Side-chain swaps in a minibinder against a bacterial globin domain-containing protein

Target, a bacterial globin domain-containing protein: MNDEDIALIQTSWNRLMGREELMINSFYRLLFELHPEFESMFTHGWEVQRLKFITMLNLIVNGLDHLSALEEPLLELGRKHKHLNIDLEDYEQVNKILVRAIDEGSGKPLSDAEKTAWMNGLTLVSQIMDKESGDHS

Starting minibinder: RRRRRRRLSSARFRYILRDFERLARANPDYFGDLEAVDDLIEALENMDPEDAIEEMLKFAVKLFVP

A model of the two together, with the target as the first chain:
Amino acid sequence: MNDEDIALIQTSWNRLMGREELMINSFYRLLFELHPEFESMFTHGWEVQRLKFITMLNLIVNGLDHLSALEEPLLELGRKHKHLNIDLEDYEQVNKILVRAIDEGSGKPLSDAEKTAWMNGLTLVSQIMDKESGDHS
Amino acid sequence: RRRRRRRLSSARFRYILRDFERLARANPDYFGDLEAVDDLIEALENMDPEDAIEEMLKFAVKLFVP
């Protein structure tokens, strides 16, 4: 991922500061509208999941300059998703929903360059999460 | 020295820490009481920002239980 993409992601994320709740509400609304089967995964209250999601996204965005240092926790996050049978096609659909939510929460529409940068970054993260670093049987 | 460390401003790092503190306070089963959370935040505050971000993400991921 190039420096221009990182800058576009981090700059647009900074514009969301203070509006993260609007973005996350849009994300879950769209996610459950398009994928109602995912709603049962939030049995312990989605409010706590909101904090986890916002915190993880904030850390990932601010760590994009050193994404290789984040590989280990991202691999672990991907392993936790395998019990849900989530594959790269599912991640792609979720990532599109997330970019739409970021756009809705931004107050000012994302540019085409910003949307592309977010998709590039989220795709790279998803590829790390879907990766198996060990032996294949 | 490394410009990436200086690119993460004190204000941005403080925002990240505050956000993580909210998560930790909301999950006392994992992070303990308020004193334990305060100790954790102080330790993170004394780390290089890049290392602190990695550690915070490790905690956030461990907290995620499918």

All structures and changes in binding described here were predicted by computation, and none was confirmed by measurement.

1. The starting design, serving as the reference, received the swaps L to F at position 8, D to N at 19 and P to E at 66. The model suggested that they lowered affinity. Binder F8 rested more fully on target N62, but N19 lost a hydrogen bond to target T55, and E66, V61 and the F64 backbone all loosened their hold on target K80. No single swap could be blamed.

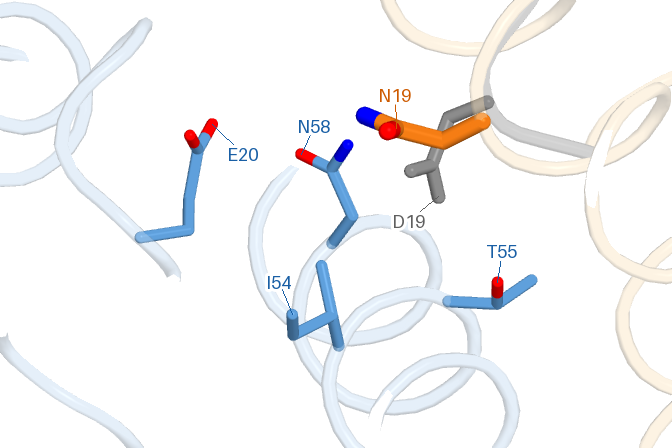
D to N at position 19 beside target E20, I54, T55 and N58, with the old side chain gray, the new one orange and target residues blue. Dashes in these pictures mark polar contacts in a single prediction; the description keeps to bonds found in a majority of the models.

2. When R to N at position 4, R to Y at 7, Y to S at 15 and K to Y at 62 were modeled, the complex was greatly destabilized. Binder Y15 had lain against target M17 and hydrogen-bonded to E20. The short serine reached neither, a likely cause given how little the other swapped residues touched the target.

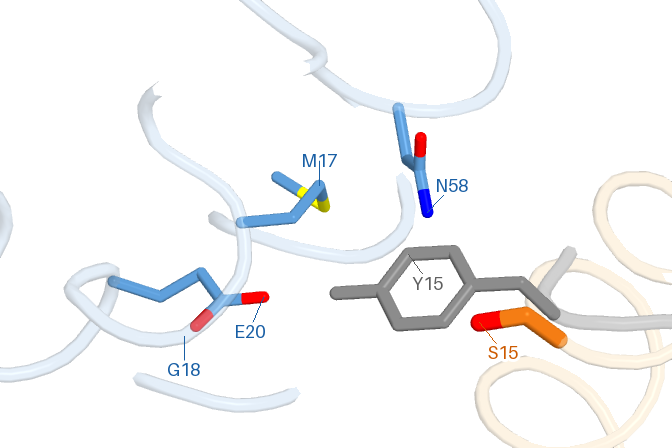
Y to S at position 15, with target M17, G18, E20 and N58.

3. A variant with D to T at position 19, M to L at 56, L to Q at 57 and F to L at 64 was predicted to be a much weaker binder than the reference. It could not be placed reliably. Binder L57 had sat among target M56, L59, I60, L70 and P73, a hydrophobic pocket probably ill suited to a polar amide.

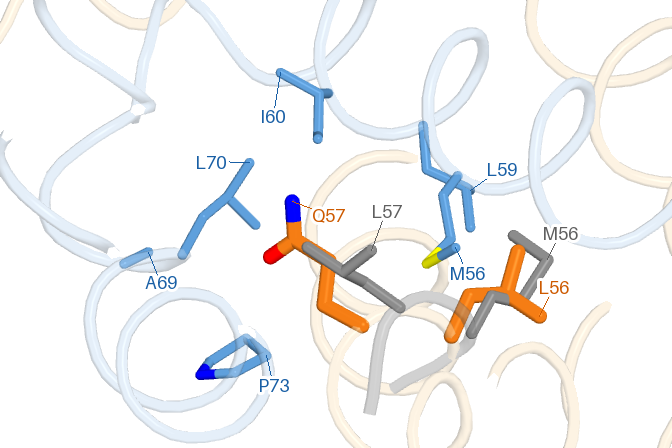
L to Q at position 57 and M to L at 56, overlaid on the reference pose near target M56, L59, I60, L70 and P73.

4. The model suggested that R to T at position 4, Y to W at 15 and E to H at 50 left affinity about where it was, and the reference stood. Binder W15 kept the hydrogen bond to target E20 and extended its packing to W13, N14 and N58. Binder H50 still touched target H66, without a hydrogen bond. The broader contact brought no net gain in this combination.

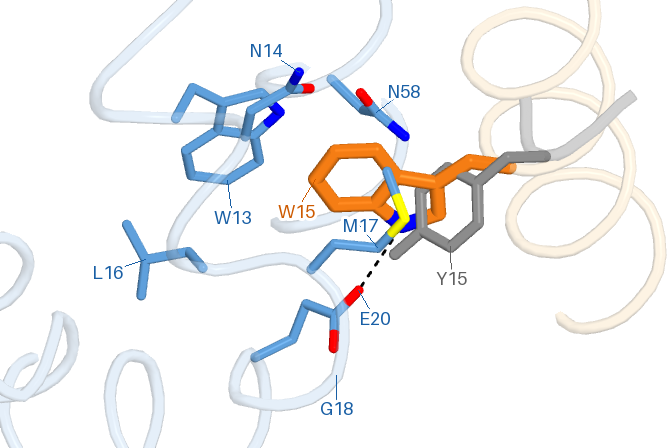
Y to W at position 15 among target W13, N14, M17, E20 and N58.

5. When Y to N at position 15, I to L at 16, E to L at 54 and A to H at 60 were modeled, the complex was strongly destabilized. No dependable pose emerged to show why. Removing the ring that covered target M17, or placing a bulky polar group near target M56, may have contributed.

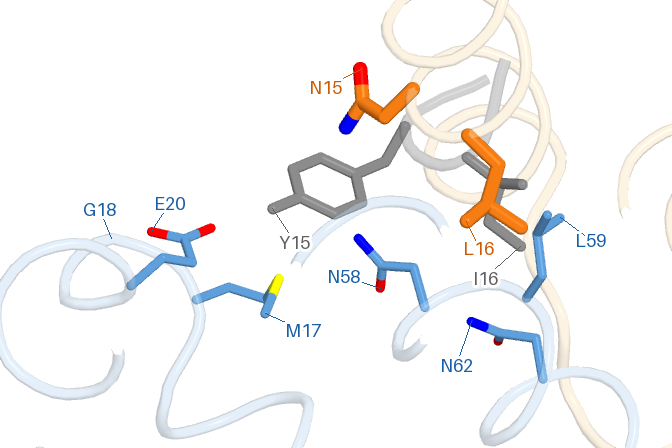
I to L at position 16 and Y to N at 15, with target M17, E20, L59 and N62.

6. The variant carrying R to K at position 7, L to M at 23 and V to G at 61 was computed to bind far more weakly. Binder M23 preserved the contacts with target L51, K52 and T55. Binder G61, however, gave up valine's packing against target P73, E76, L77 and K80, offering only a backbone hydrogen bond to K80. That loss, together with glycine's tendency to loosen helices, was the likeliest explanation.

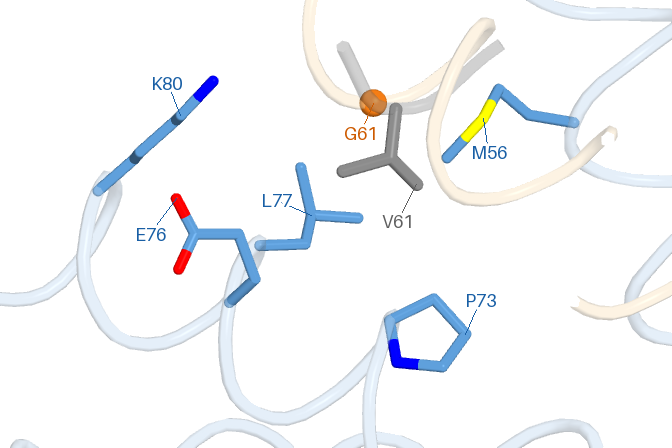
V to G at position 61, facing target P73, E76, L77 and K80.

7. The model suggested that R to W at position 4, R to L at 12, F to L at 20 and I to S at 53 left affinity far lower. The variant's placement was uncertain. Binder I53 had leaned on target L59 and N62, and a small, polar serine probably could not replace it.

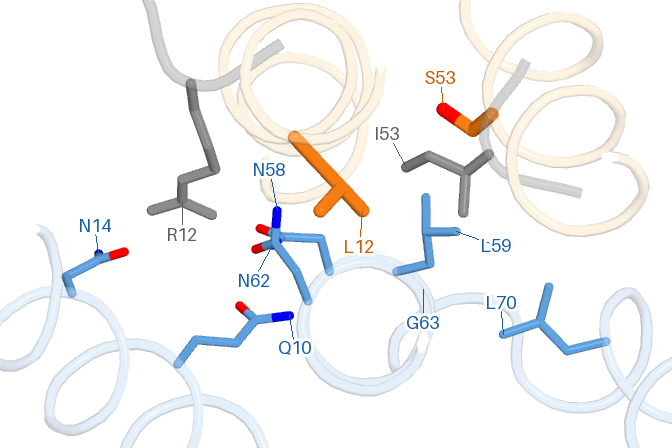
R to L at position 12 and I to S at 53, overlaid on the reference pose near target N14, L59 and N62.

8. With R to P at position 7, F to Q at 20, A to F at 26 and I to E at 53, the modeled complex was severely destabilized. There was no trustworthy pose to interpret. A charge beside target L59 may have been costly, and losing binder F20, which hardly met the target, may have disturbed the binder's own fold.

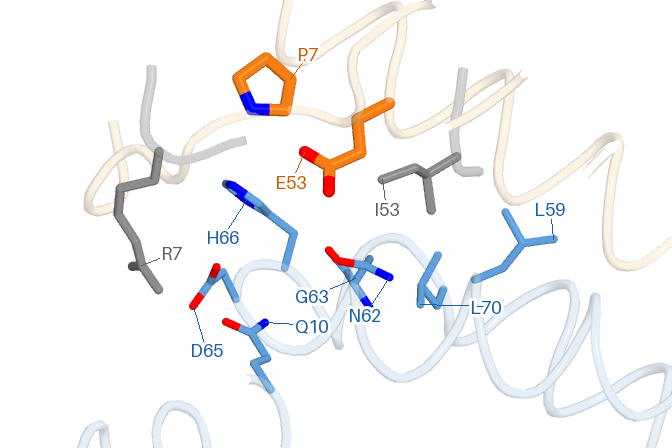
I to E at position 53 and R to P at 7, overlaid on the reference pose near target L59, N62 and D65.

9. The variant with only R to Y at position 4 was predicted to bind about as well as the reference and was not kept. Neither side chain made lasting contact with the target from this loop, consistent with a position outside the interface.

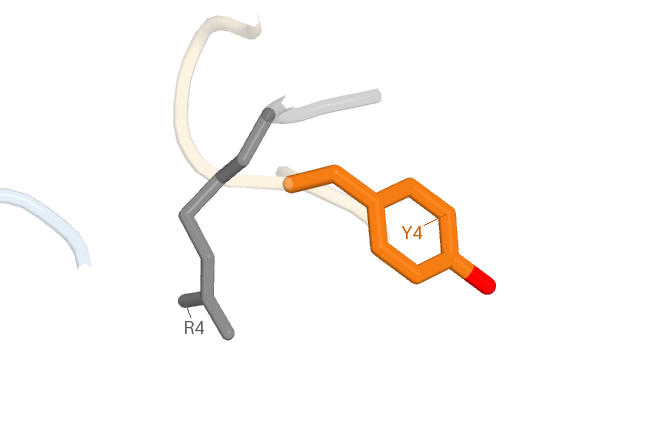
R to Y at position 4, with the reference overlaid on the variant's pose and no target residue near enough to draw.

10. The model suggested that R to S at position 12, L to Y at 57 and K to Q at 62 reduced affinity sharply. The new contacts could not be established. Binder L57 had occupied the target's hydrophobic pocket, where tyrosine's hydroxyl may have lacked a partner, although removing binder R12 from target N62 could also have mattered.

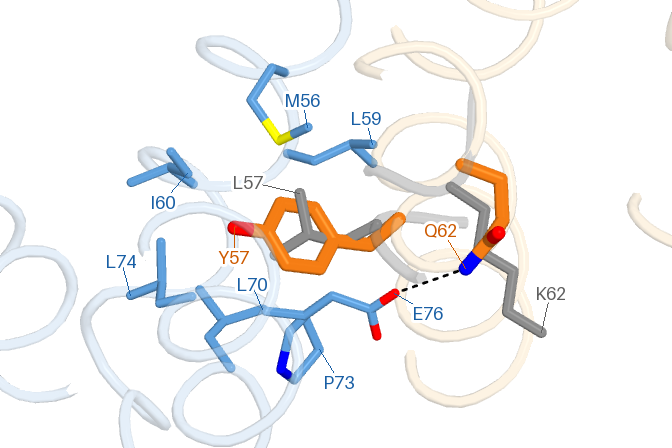
L to Y at position 57 and K to Q at 62, with target L59, I60, L70, P73 and E76.

11. When R to M at position 2, R to A at 12 and A to I at 60 were modeled, the complex was destabilized. Binder A12 no longer reached target N62. Binder I60 gained packing on target T55 and M56, but the binder's hydrogen bonds to target T55 and K80 were lost, and binder L57 parted from target I60. Isoleucine may have crowded the interface.

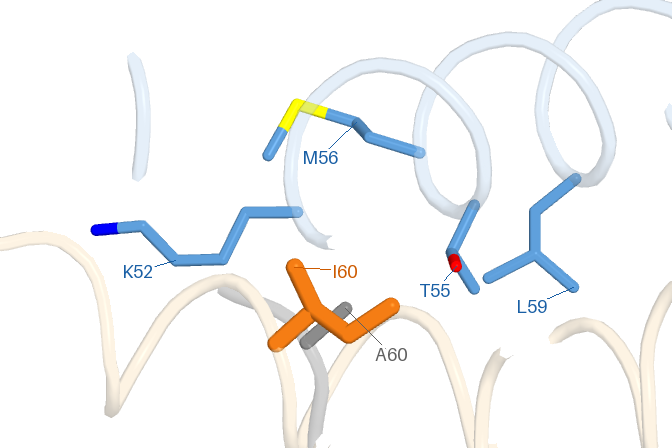
A to I at position 60, opposite target K52, T55, M56 and L59.

12. The variant with E to K at position 50 was predicted to be the stronger binder and became the reference. Lysine stayed against target H66 but gave up glutamate's hydrogen bond to it. Elsewhere, binder K62 gained a backbone hydrogen bond to target K80, while binder F64 lost its packing there. The gain belonged to this one swap, though the contacts did not clearly explain it.

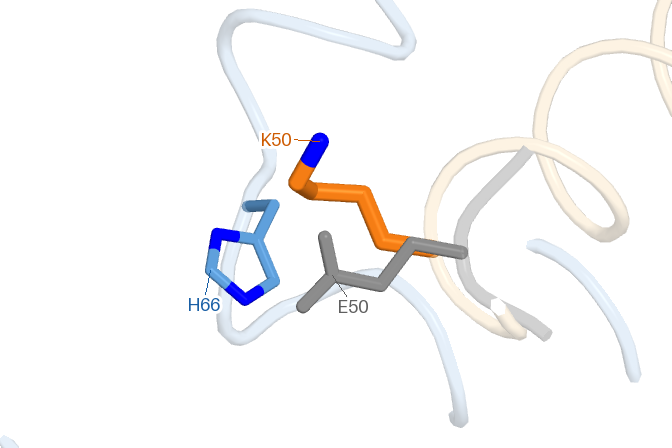
E to K at position 50, next to target H66.

13. The model suggested that A to Q at position 26, E to I at 54, L to F at 57 and V to E at 65 left affinity essentially unchanged, so none was retained. Binder F57 met the same pocket residues as leucine, implying room for a nonpolar ring. Binder I54 touched target A69 and removed a negative charge near target E72, but binder K58 lost its salt bridge to E72. These effects may have canceled.

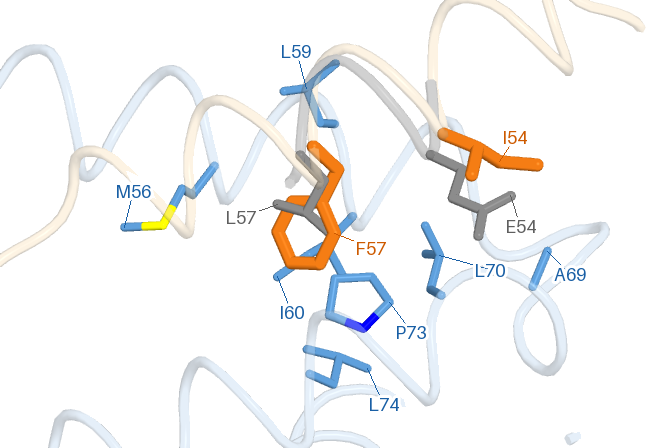
L to F at position 57 and E to I at 54, with target L59, I60, A69, L70, P73 and L74.

14. When R to M at position 12, D to L at 19 and E to A at 54 were modeled, the complex was stabilized, and this variant became the reference. Binder L19 lay against target T55 and N58 without aspartate's hydrogen bond, and M12 traded hydrogen bonds to target N14 and N62 for packing on N62. Binder A54 met target A69 and removed the like charge near E72. Wider nonpolar contact and less repulsion plausibly helped, though their shares were not separable.

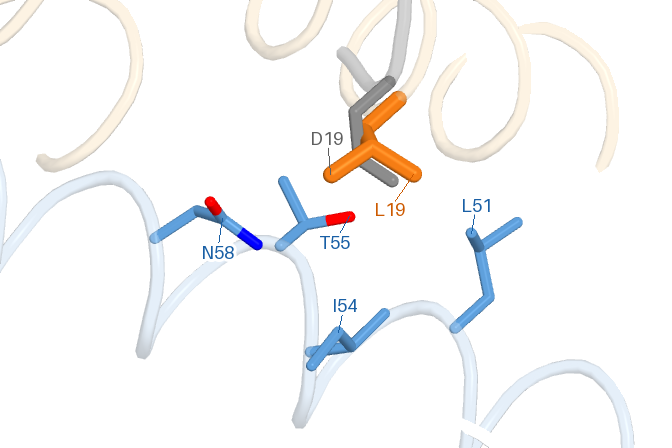
D to L at position 19, with target L51, I54, T55 and N58.

15. A variant with R to P at position 6, N to M at 27, I to L at 53 and F to M at 64 was predicted to be the weaker binder. Binder P6 gained contact with target I6 and A7, M27 with target V48, and L53 with target N62. Binder M64 kept target L77 and K80 but exchanged H81 for M56. The added contacts left the decline unexplained, although losing the aromatic ring was one possible cause.

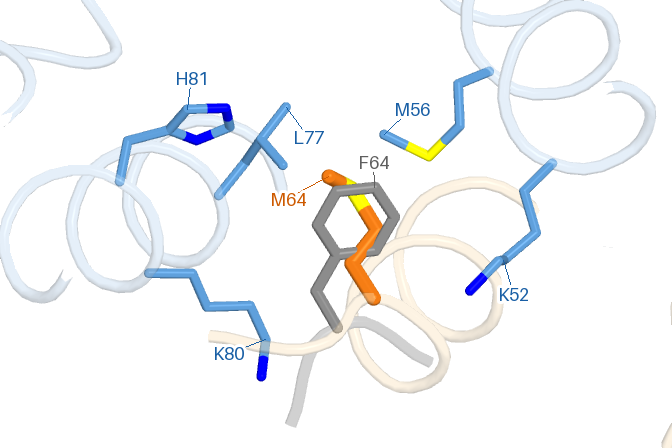
F to M at position 64, near target M56, L77, K80 and H81.

16. The model suggested that R to G at position 4, Y to H at 15, K to R at 58 and A to V at 60 raised affinity, and all four entered the reference. Binder H15 preserved tyrosine's contacts with target M17 and E20, R58 kept the salt bridge to target E72, and V60 remained on target M56. Binder L19 also reached target I54, while F20 left target T55. Such similar contacts pointed to a subtler improvement in fit, attributable to no single swap.

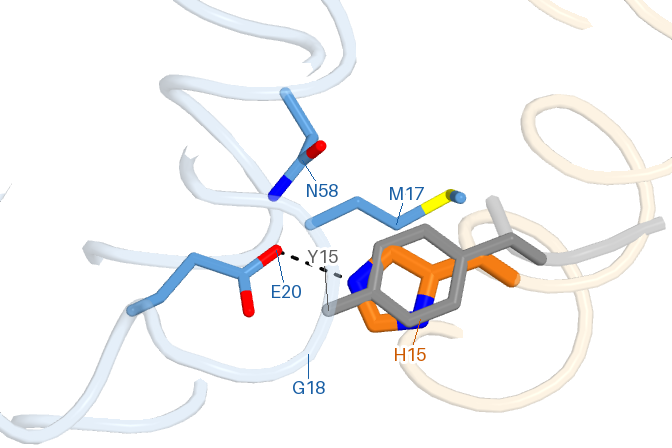
Y to H at position 15, with target M17, G18, E20 and N58.

17. When R to M at position 7, L to F at 8, L to E at 57 and V to F at 60 were modeled, the complex was greatly destabilized. No reliable arrangement was found. Glutamate would presumably have buried a charge among target L59, I60, L70, P73 and L74, and phenylalanine may have been too large beside target M56.

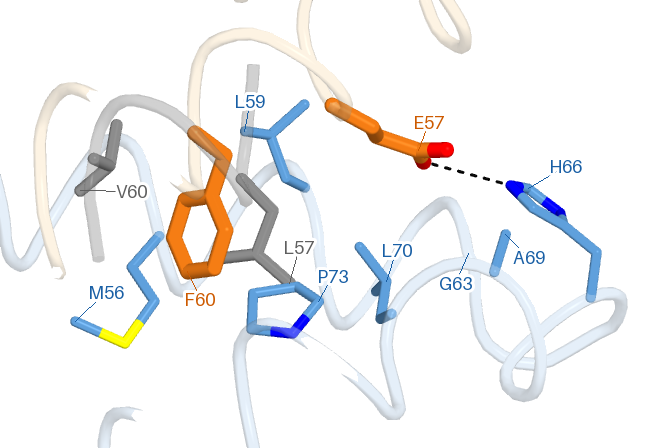
L to E at position 57 and V to F at 60, with target M56, L59, L70 and P73.

18. The variant with I to Q at position 53 was computed to bind more weakly than the reference. Glutamine still touched target L59 and added hydrogen bonds to target H66 and the N62 backbone, but binder L8, M12 and L23 lost their packing on target N62, N14 and T55, respectively. The new bonds apparently did not repay the loss of a hydrophobic side chain.

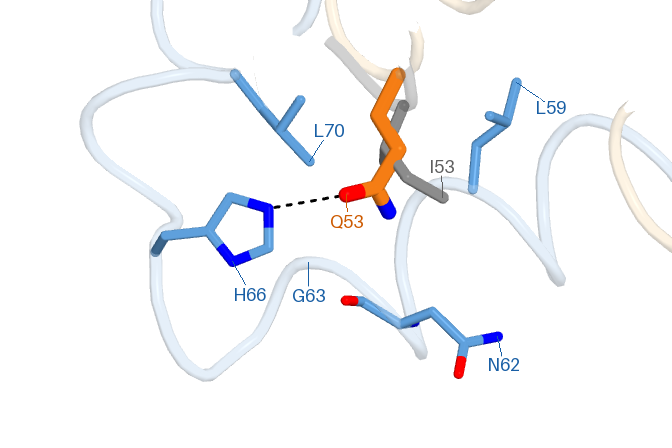
I to Q at position 53, beside target L59, N62 and H66.

Variant 16 was the best design overall and was predicted to bind far better than the start. It combined the swaps of variants 12, 14 and 16, giving the binder G4, M12, H15, L19, K50, A54, R58 and V60.

Final minibinder: RRRGRRRLSSAMFRHILRLFERLARANPDYFGDLEAVDDLIEALENMDPKDAIAEMLRFVVKLFVP

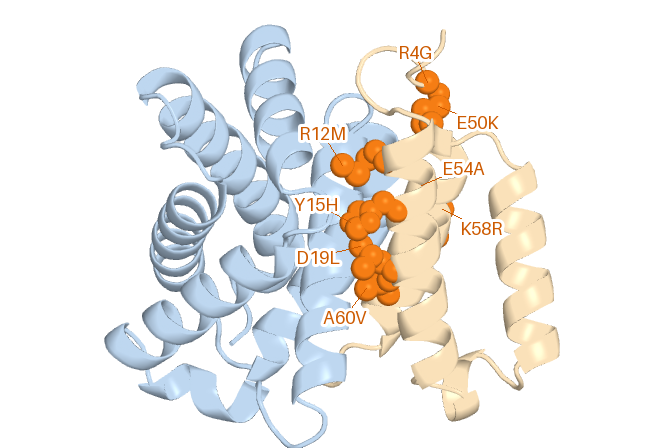
The whole final complex, with the target pale blue, the binder pale orange and side chains that differ from the start as orange spheres.

For this target, the predictions favored a largely hydrophobic face built from two binder helices. On the third helix, L57 filled the pocket of target L59, I60, L70, P73 and L74. Phenylalanine appeared tolerable there, whereas every variant with glutamine, glutamate or tyrosine fared far worse, always alongside other swaps. Binder I53 and M56 covered target L59, V61 met target P73, E76, L77 and K80, and F64 in the following loop continued the patch. Position 60 seemed to suit a compact side chain, alanine or valine, against target M56.

On the binder's first helix, the favored design placed nonpolar M12, I16, L19 and L23 against the target, with a ring at position 15 able to cover target M17 and hydrogen-bond to E20. Among the charged sites, the predictions favored lysine over glutamate at binder position 50 and, less certainly, a neutral residue at 54 and a positive one at 58 near target E72. They disfavored variants with polar residues at 53 or 57, short side chains at 15, bulky ones at 60 or glycine at 61, and they did not reward extra hydrogen bonds gained at the expense of hydrophobic packing.